User: Which surface does this minibinder cover on its target, the arsenical resistance operon repressor from Bacillota?

Target: MCGKINFRRREMDNKYINISKKLKVLSDPKRLEIVDMLSCEELCACEILEKFDISQPTLSSDMKKLEDANIIKSRKEGKNVFYIVNKENLDELYNLLGKIFESSLDCICKK

Starting binder: PSWDDFSDAEKERIAAEIVELVRPEMEADGAYDEEDAQAIKDAIRDGYDADWYMSIYMKAEGL

This is the structural model for those sequences.
């Protein structure tokens, strides 16, 4: 009976894992504010440090978490690292969450 | 010595020590857990802020 859960079902479960990883990273108020700032403009680490009253290692951790979850992208220019939101991935996350929050019209468990 | 001069085993030990050295600042910011520690280790390995992290390590070691 359970052996009929196939290859496609596992692919859908991976969607929830990826959403969950992004939600965990975004569950911090500081990281949410950083993403909000980056939605307006590309910033370097020094500019973010100027706007937040946090230590450099705290920012280093926050930015690495956001980048690893593909919420932001980085590029190096000399010794500076510049950050921008990953708009395509954030738009996809928004749409996927919207589908999950829709009630009985498109429920995964509806049979 | 620079970060690139260390062996992989030395890098892992040094990264762990750096995490402990910066931990009080992160706790004061209200943002320290196991994921933060791993993120810093990964950032150091990827070369983010490497000069700054090495200066902290060298000062603590008396170098």
């Amino acid at each position: 009976m359970c052996g009929k859960i196939n290859f496609r079902r596992r692919e859908m479960d991976n969607k929830y894992i990826n959403i969950s990883k992004k939600l965990k990273v975004l569950s911090d108020p500081k990281r949410l504010e950083i993403v909000d700032m980056l939605s307006c403009e590309e910033l370097c680490a020094c500019e973010i440090l100027e706007k937040f009253d946090i230590s450099q290692p705290t920012l280093s951790s926050d930015m690495k978490k956001l980048e690893d979850a593909n919420i932001i992208k980085s590029r190096k220019e000399g010794k500076n690292v510049f950050y921008i939101v990953n708009k395509e991935n954030l738009d996809e996350l928004y749409n996927l969450l919207g589908k999950i929050f829709e009630s009985s019209l498109d429920c995964i468990c509806k049979k | 010595p620079s970060w690139d001069d260390f062996s992989d085993a030395e890098k892992e030990r040094i990264a762990a020590e750096i995490v402990e050295l910066v931990r009080p600042e992160m706790e004061a910011d209200g943002a320290y857990d196991e994921e933060d520690a791993q993120a810093i280790k990964d950032a150091i390995r990827d070369g983010y802020d490497a000069d700054w992290y090495m200066s902290i390590y060298m000062k603590a070691e008396g170098l």

Advisor: The site is a largely polar helical patch, bordered by loops and strands and dotted with lysines. All structures and outcomes here are computed predictions, untested by experiment.

User: What does Trp52→Arg do in the binder's third helix?

Advisor: The starting binder has no reliable placement on the target, so its residues' contacts are unknown. This variant ranks about the same, and trading the aromatic ring for a positive charge leaves the placement unresolved.

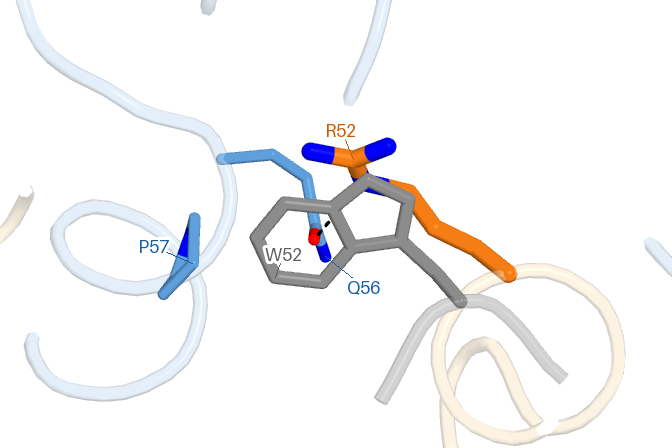
Trp52→Arg near target Gln56 and Pro57, with the old side chain gray, the new one orange and target residues blue. Each close-up shows one of several predicted models, with close polar atoms joined by dashes; a bond that most other predictions lack is treated as absent in the text.

User: And Ala43→Arg, in the second helix?

Advisor: The ranking hardly moves. Arginine is modelled hydrogen-bonding to target Ser60 and Tyr83, lying against Lys64 and forming a salt bridge with Glu67. These contacts don't explain the lack of gain.

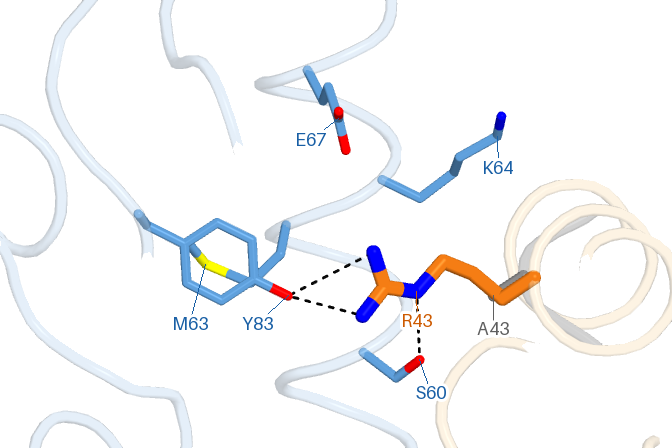
Ala43→Arg with target Ser60, Lys64, Glu67 and Tyr83.

User: What about Tyr53→His, in the third helix?

Advisor: It is predicted to weaken binding. The smaller ring may offer less packing surface, though no dependable structure supports this.

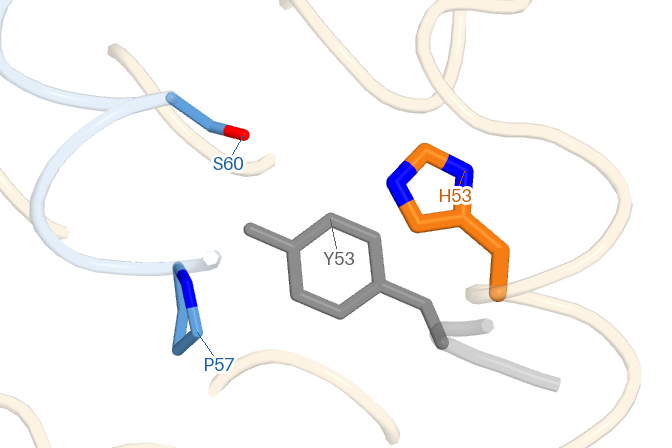
Tyr53→His with target Pro57 and Ser60.

User: Ala39→Asp, in the second helix?

Advisor: This ranks worse, with its placement uncertain. Aspartate favors helices less than alanine and is costly to bury; either could matter.

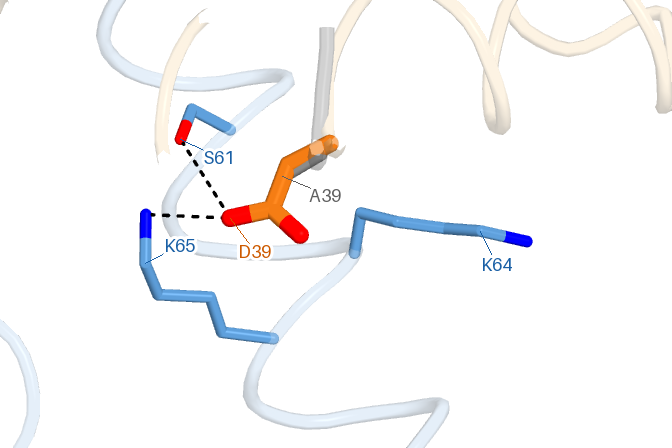
Ala39→Asp with target Ser61, Lys64 and Lys65.

User: Suppose the first helix takes both Met26→Gln and Asp29→Trp?

Advisor: The pair is inferior by the score. Its contacts are unresolved, and this variant cannot separate the two effects.

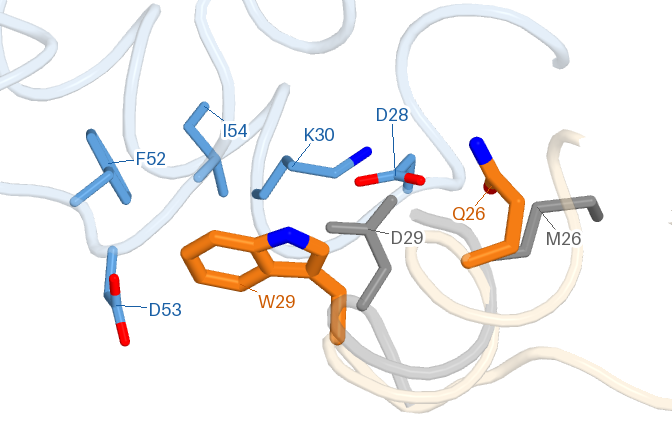
Met26→Gln and Asp29→Trp near target Phe52, Asp53 and Ile54, with the old binder overlaid on the new pose.

User: How does Glu35→Trp fare in the second helix?

Advisor: It ranks level with the start. Tryptophan rests against target Lys24, Val25 and Lys65, but the packing may only compensate for losing a negative charge near lysines.

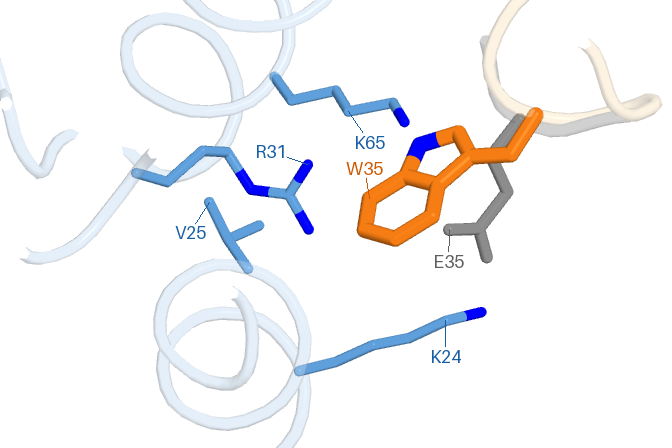
Glu35→Trp with target Lys24, Val25 and Lys65.

User: And Met26→Asn?

Advisor: That gives a predicted loss, again without a trustworthy placement. A short polar amide may be a poor substitute for methionine's hydrophobic chain.

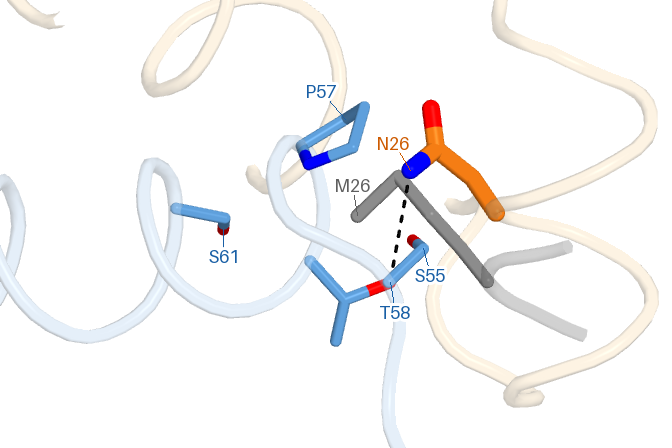
Met26→Asn with target Pro57, Thr58 and Ser61.

User: What about Met26→Gln alone?

Advisor: It also ranks worse, and its contacts are unknown. Glutamine is closer to methionine in length, which suggests that polarity is the problem.

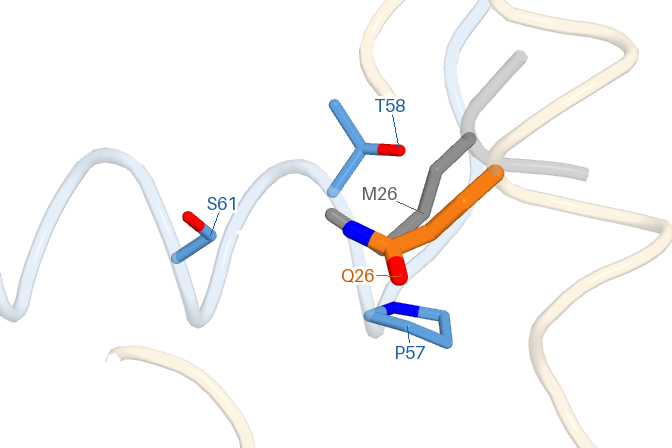
Met26→Gln with target Pro57, Thr58 and Ser61.

User: Asp29→Asn, with Ala31→Leu in the following loop?

Advisor: Predicted binding is essentially unchanged. Removing the charge while adding hydrophobic bulk still yields no settled placement.

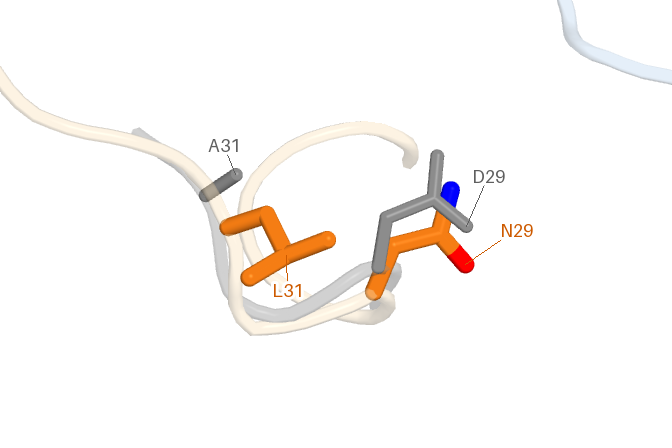
Asp29→Asn and Ala31→Leu, with the old binder overlaid on the new pose and no target residue close enough to draw.

User: Met26→Leu together with Trp52→Tyr?

Advisor: This roughly ties with the start, which remains the running best. Leucine touches target Pro57 and Thr58, while tyrosine meets Gln56 and Pro57. That fits a hydrophobic preference at binder position 26, although the mutations could offset each other.

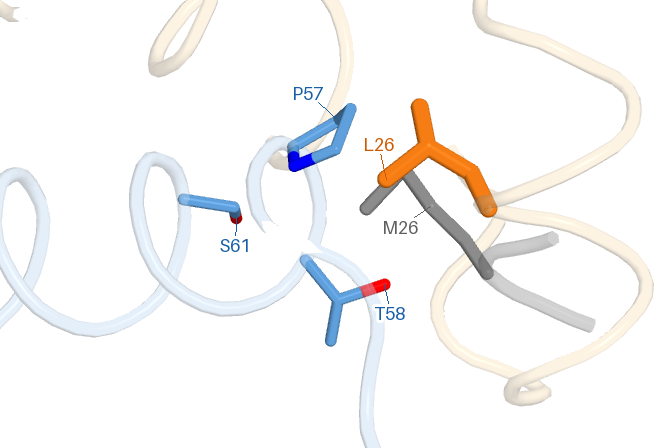
Met26→Leu with target Pro57, Thr58 and Ser61.

User: What does Ala43→Tyr do?

Advisor: It brings a large predicted gain and becomes the running best. Tyrosine lies against target Ser60 and Lys64. Arginine reaches both without a gain, so the broad, rigid ring probably fits this surface better than a flexible charged chain.

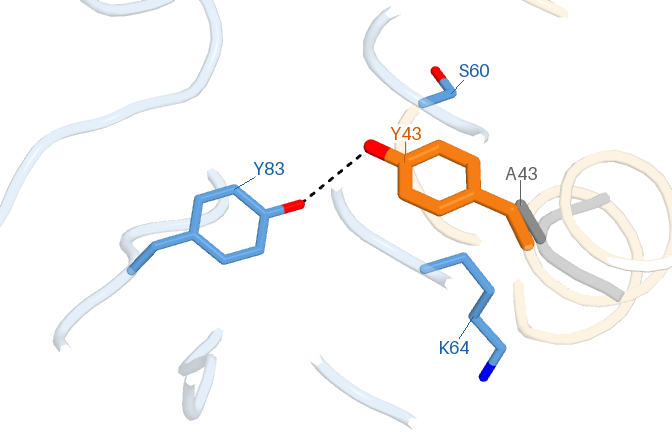
Ala43→Tyr with target Ser60, Lys64 and Tyr83.

User: From there, what about Asp29→Tyr?

Advisor: In the running best, Asp29 touches target Ile54 and Thr58 and hydrogen-bonds to Thr58 and to both the side chain and backbone of Ser55. The variant ranks far worse. It can no longer be placed reliably, plausibly because tyrosine cannot reproduce that compact network.

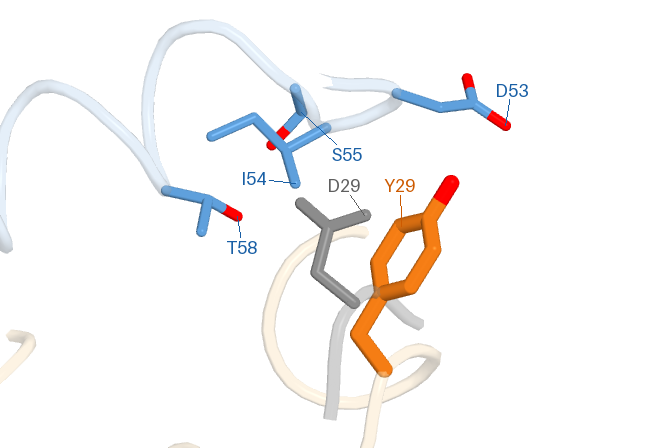
Asp29→Tyr with target Ile54, Ser55 and Thr58.

User: Asp51→Glu, in the third helix?

Advisor: Asp51 only grazes target Lys79. The variant ranks about equally and is not kept. The longer glutamate packs against that lysine and forms a salt bridge, perhaps too exposed to water to add much.

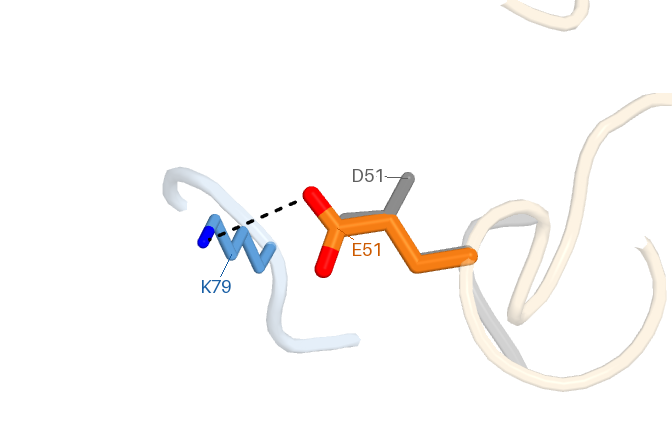
Asp51→Glu with target Lys79.

User: And Asp51→Trp, with Glu25→Thr in the first helix?

Advisor: Glu25 rests on target Ser55, while Asp51 skims Lys79. There is no clear predicted change, so the running best stands. Tryptophan packs against target Lys79, threonine scarcely reaches Ser55, and the binder's Asp29 gains packing on that serine. These shifts may cancel, or each may matter little.

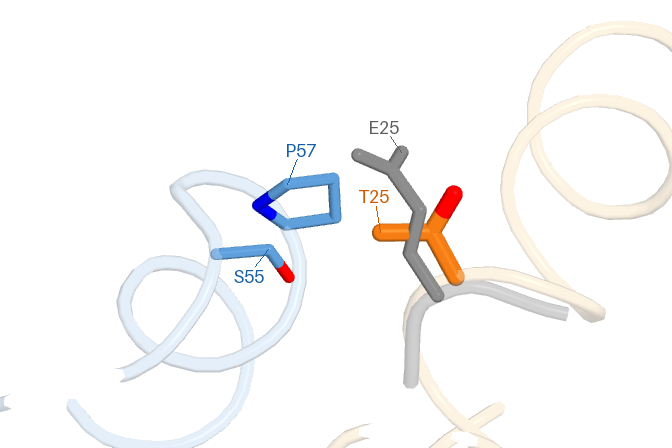
Glu25→Thr with target Ser55 and Pro57.

User: What about Trp52→Tyr by itself?

Advisor: Trp52 hydrogen-bonds to target Gln56 and lies against both it and Pro57. The mutation is predicted to strengthen binding and joins Tyr43 in the running best. Tyrosine retains only the packing on target Gln56, so the contacts don't explain the gain. Its earlier neutral showing comes with Leu26 and Ala43 in the binder, so context may matter.

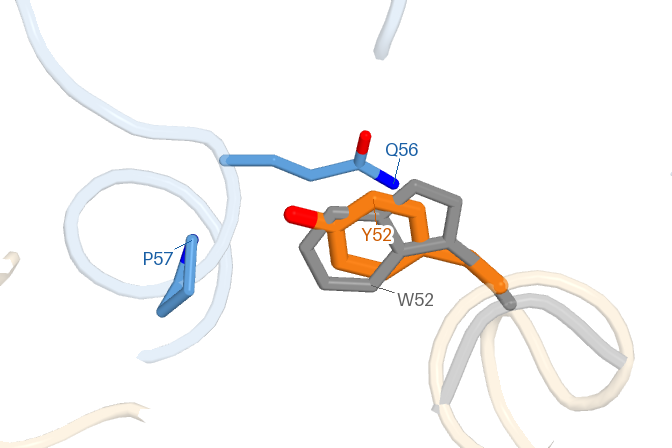
Trp52→Tyr with target Gln56 and Pro57.

User: Ile40→Ala in the second helix, plus Tyr48→Lys in the loop after it?

Advisor: Ile40 touches target Pro57, while Tyr48 hydrogen-bonds to target Glu67 and Ser74 and rests on Lys76 and Val81. The pair is superior by the score, and both mutations are carried forward.

Alanine now meets target Ser61. Lysine keeps the contact with target Val81 and forms a salt bridge with Glu67, though it sits near the like-charged Lys64. Elsewhere, binder Asp36 switches to a backbone hydrogen bond with target Ser61, binder Met26 loses target Thr58, and binder Asp46 nears the target's negative Glu67. The salt bridge or reduced bulk may help, but neither mutation can be credited alone.

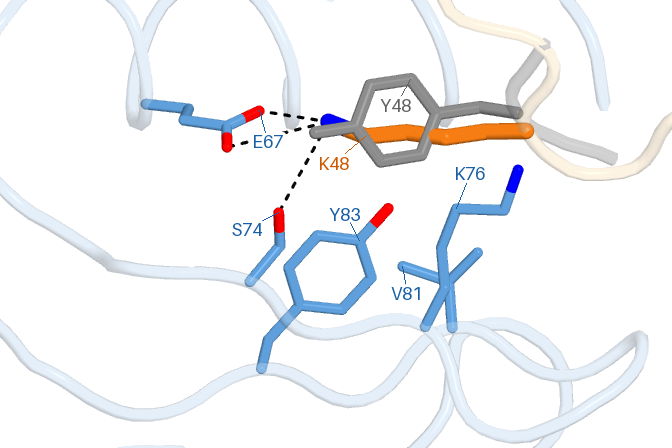
Tyr48→Lys with target Glu67, Ser74, Lys76 and Val81.

User: How does Asp29→Tyr fare on this background?

Advisor: Asp29 still touches target Ile54 and hydrogen-bonds to Ser55 and Thr58. Replacing it causes a large predicted loss, so it stays. Tyrosine lies against target Asp53, Ile54, Ser55 and Thr58 without those hydrogen bonds, and binder Tyr52 gains contact with target Pro57. Extra packing apparently cannot replace the polar network.

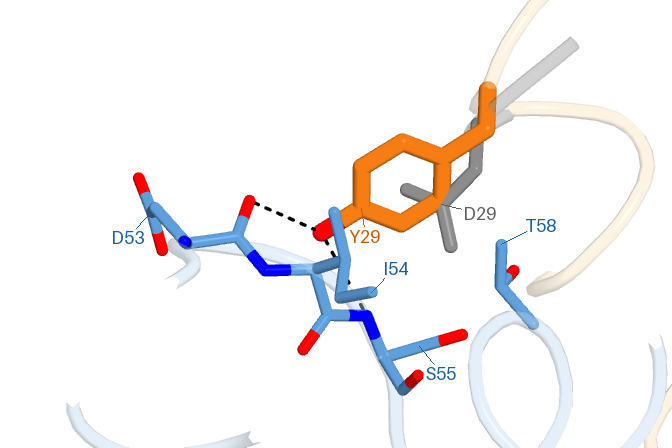
Asp29→Tyr with target Asp53, Ile54, Ser55 and Thr58.

User: Which design is best overall?

Advisor: The one carrying Ile40→Ala, Ala43→Tyr, Tyr48→Lys and Trp52→Tyr. It ranks far better than the start, and its interface is predicted with confidence.

Its sequence: PSWDDFSDAEKERIAAEIVELVRPEMEADGAYDEEDAQAAKDYIRDGKDADYYMSIYMKAEGL

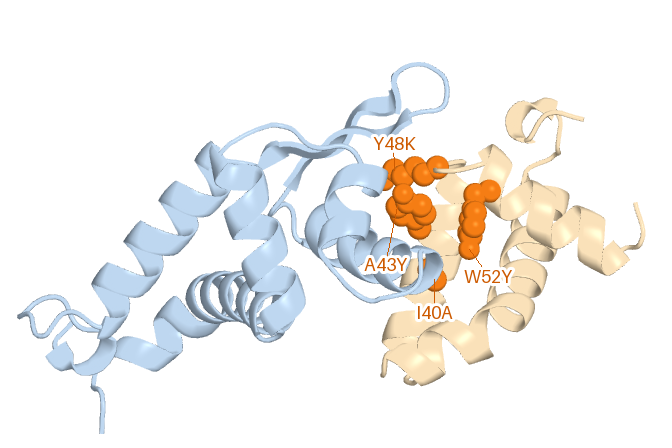
The whole complex, with the target pale blue, the binder pale orange and side chains that differ from the start as orange spheres.

User: So what does this target want from a binder?

Advisor: The predictions most strongly favor tyrosine at binder position 43 and aspartate at 29. In the final model, that tyrosine lies against target Ser60 and Lys64 and hydrogen-bonds to Tyr83, while the aspartate hydrogen-bonds to target Ser55 and Thr58.

Around target Pro57 they favor the binder's hydrophobic Met26 and aromatic Tyr53, and beside target Gln56 they prefer Tyr52 to tryptophan. The binder's small Ala39 suits the patch at target Ser61, Lys64 and Lys65. Its Ala40 and Lys48 are favored as a pair, facing target Ser61 and Glu67 respectively.

In the binder, they argue against tyrosine at 29, polar amides at 26, aspartate at 39 and histidine at 53. Larger side chains at 35 and 51, or arginine at 43, make contacts without a predicted gain.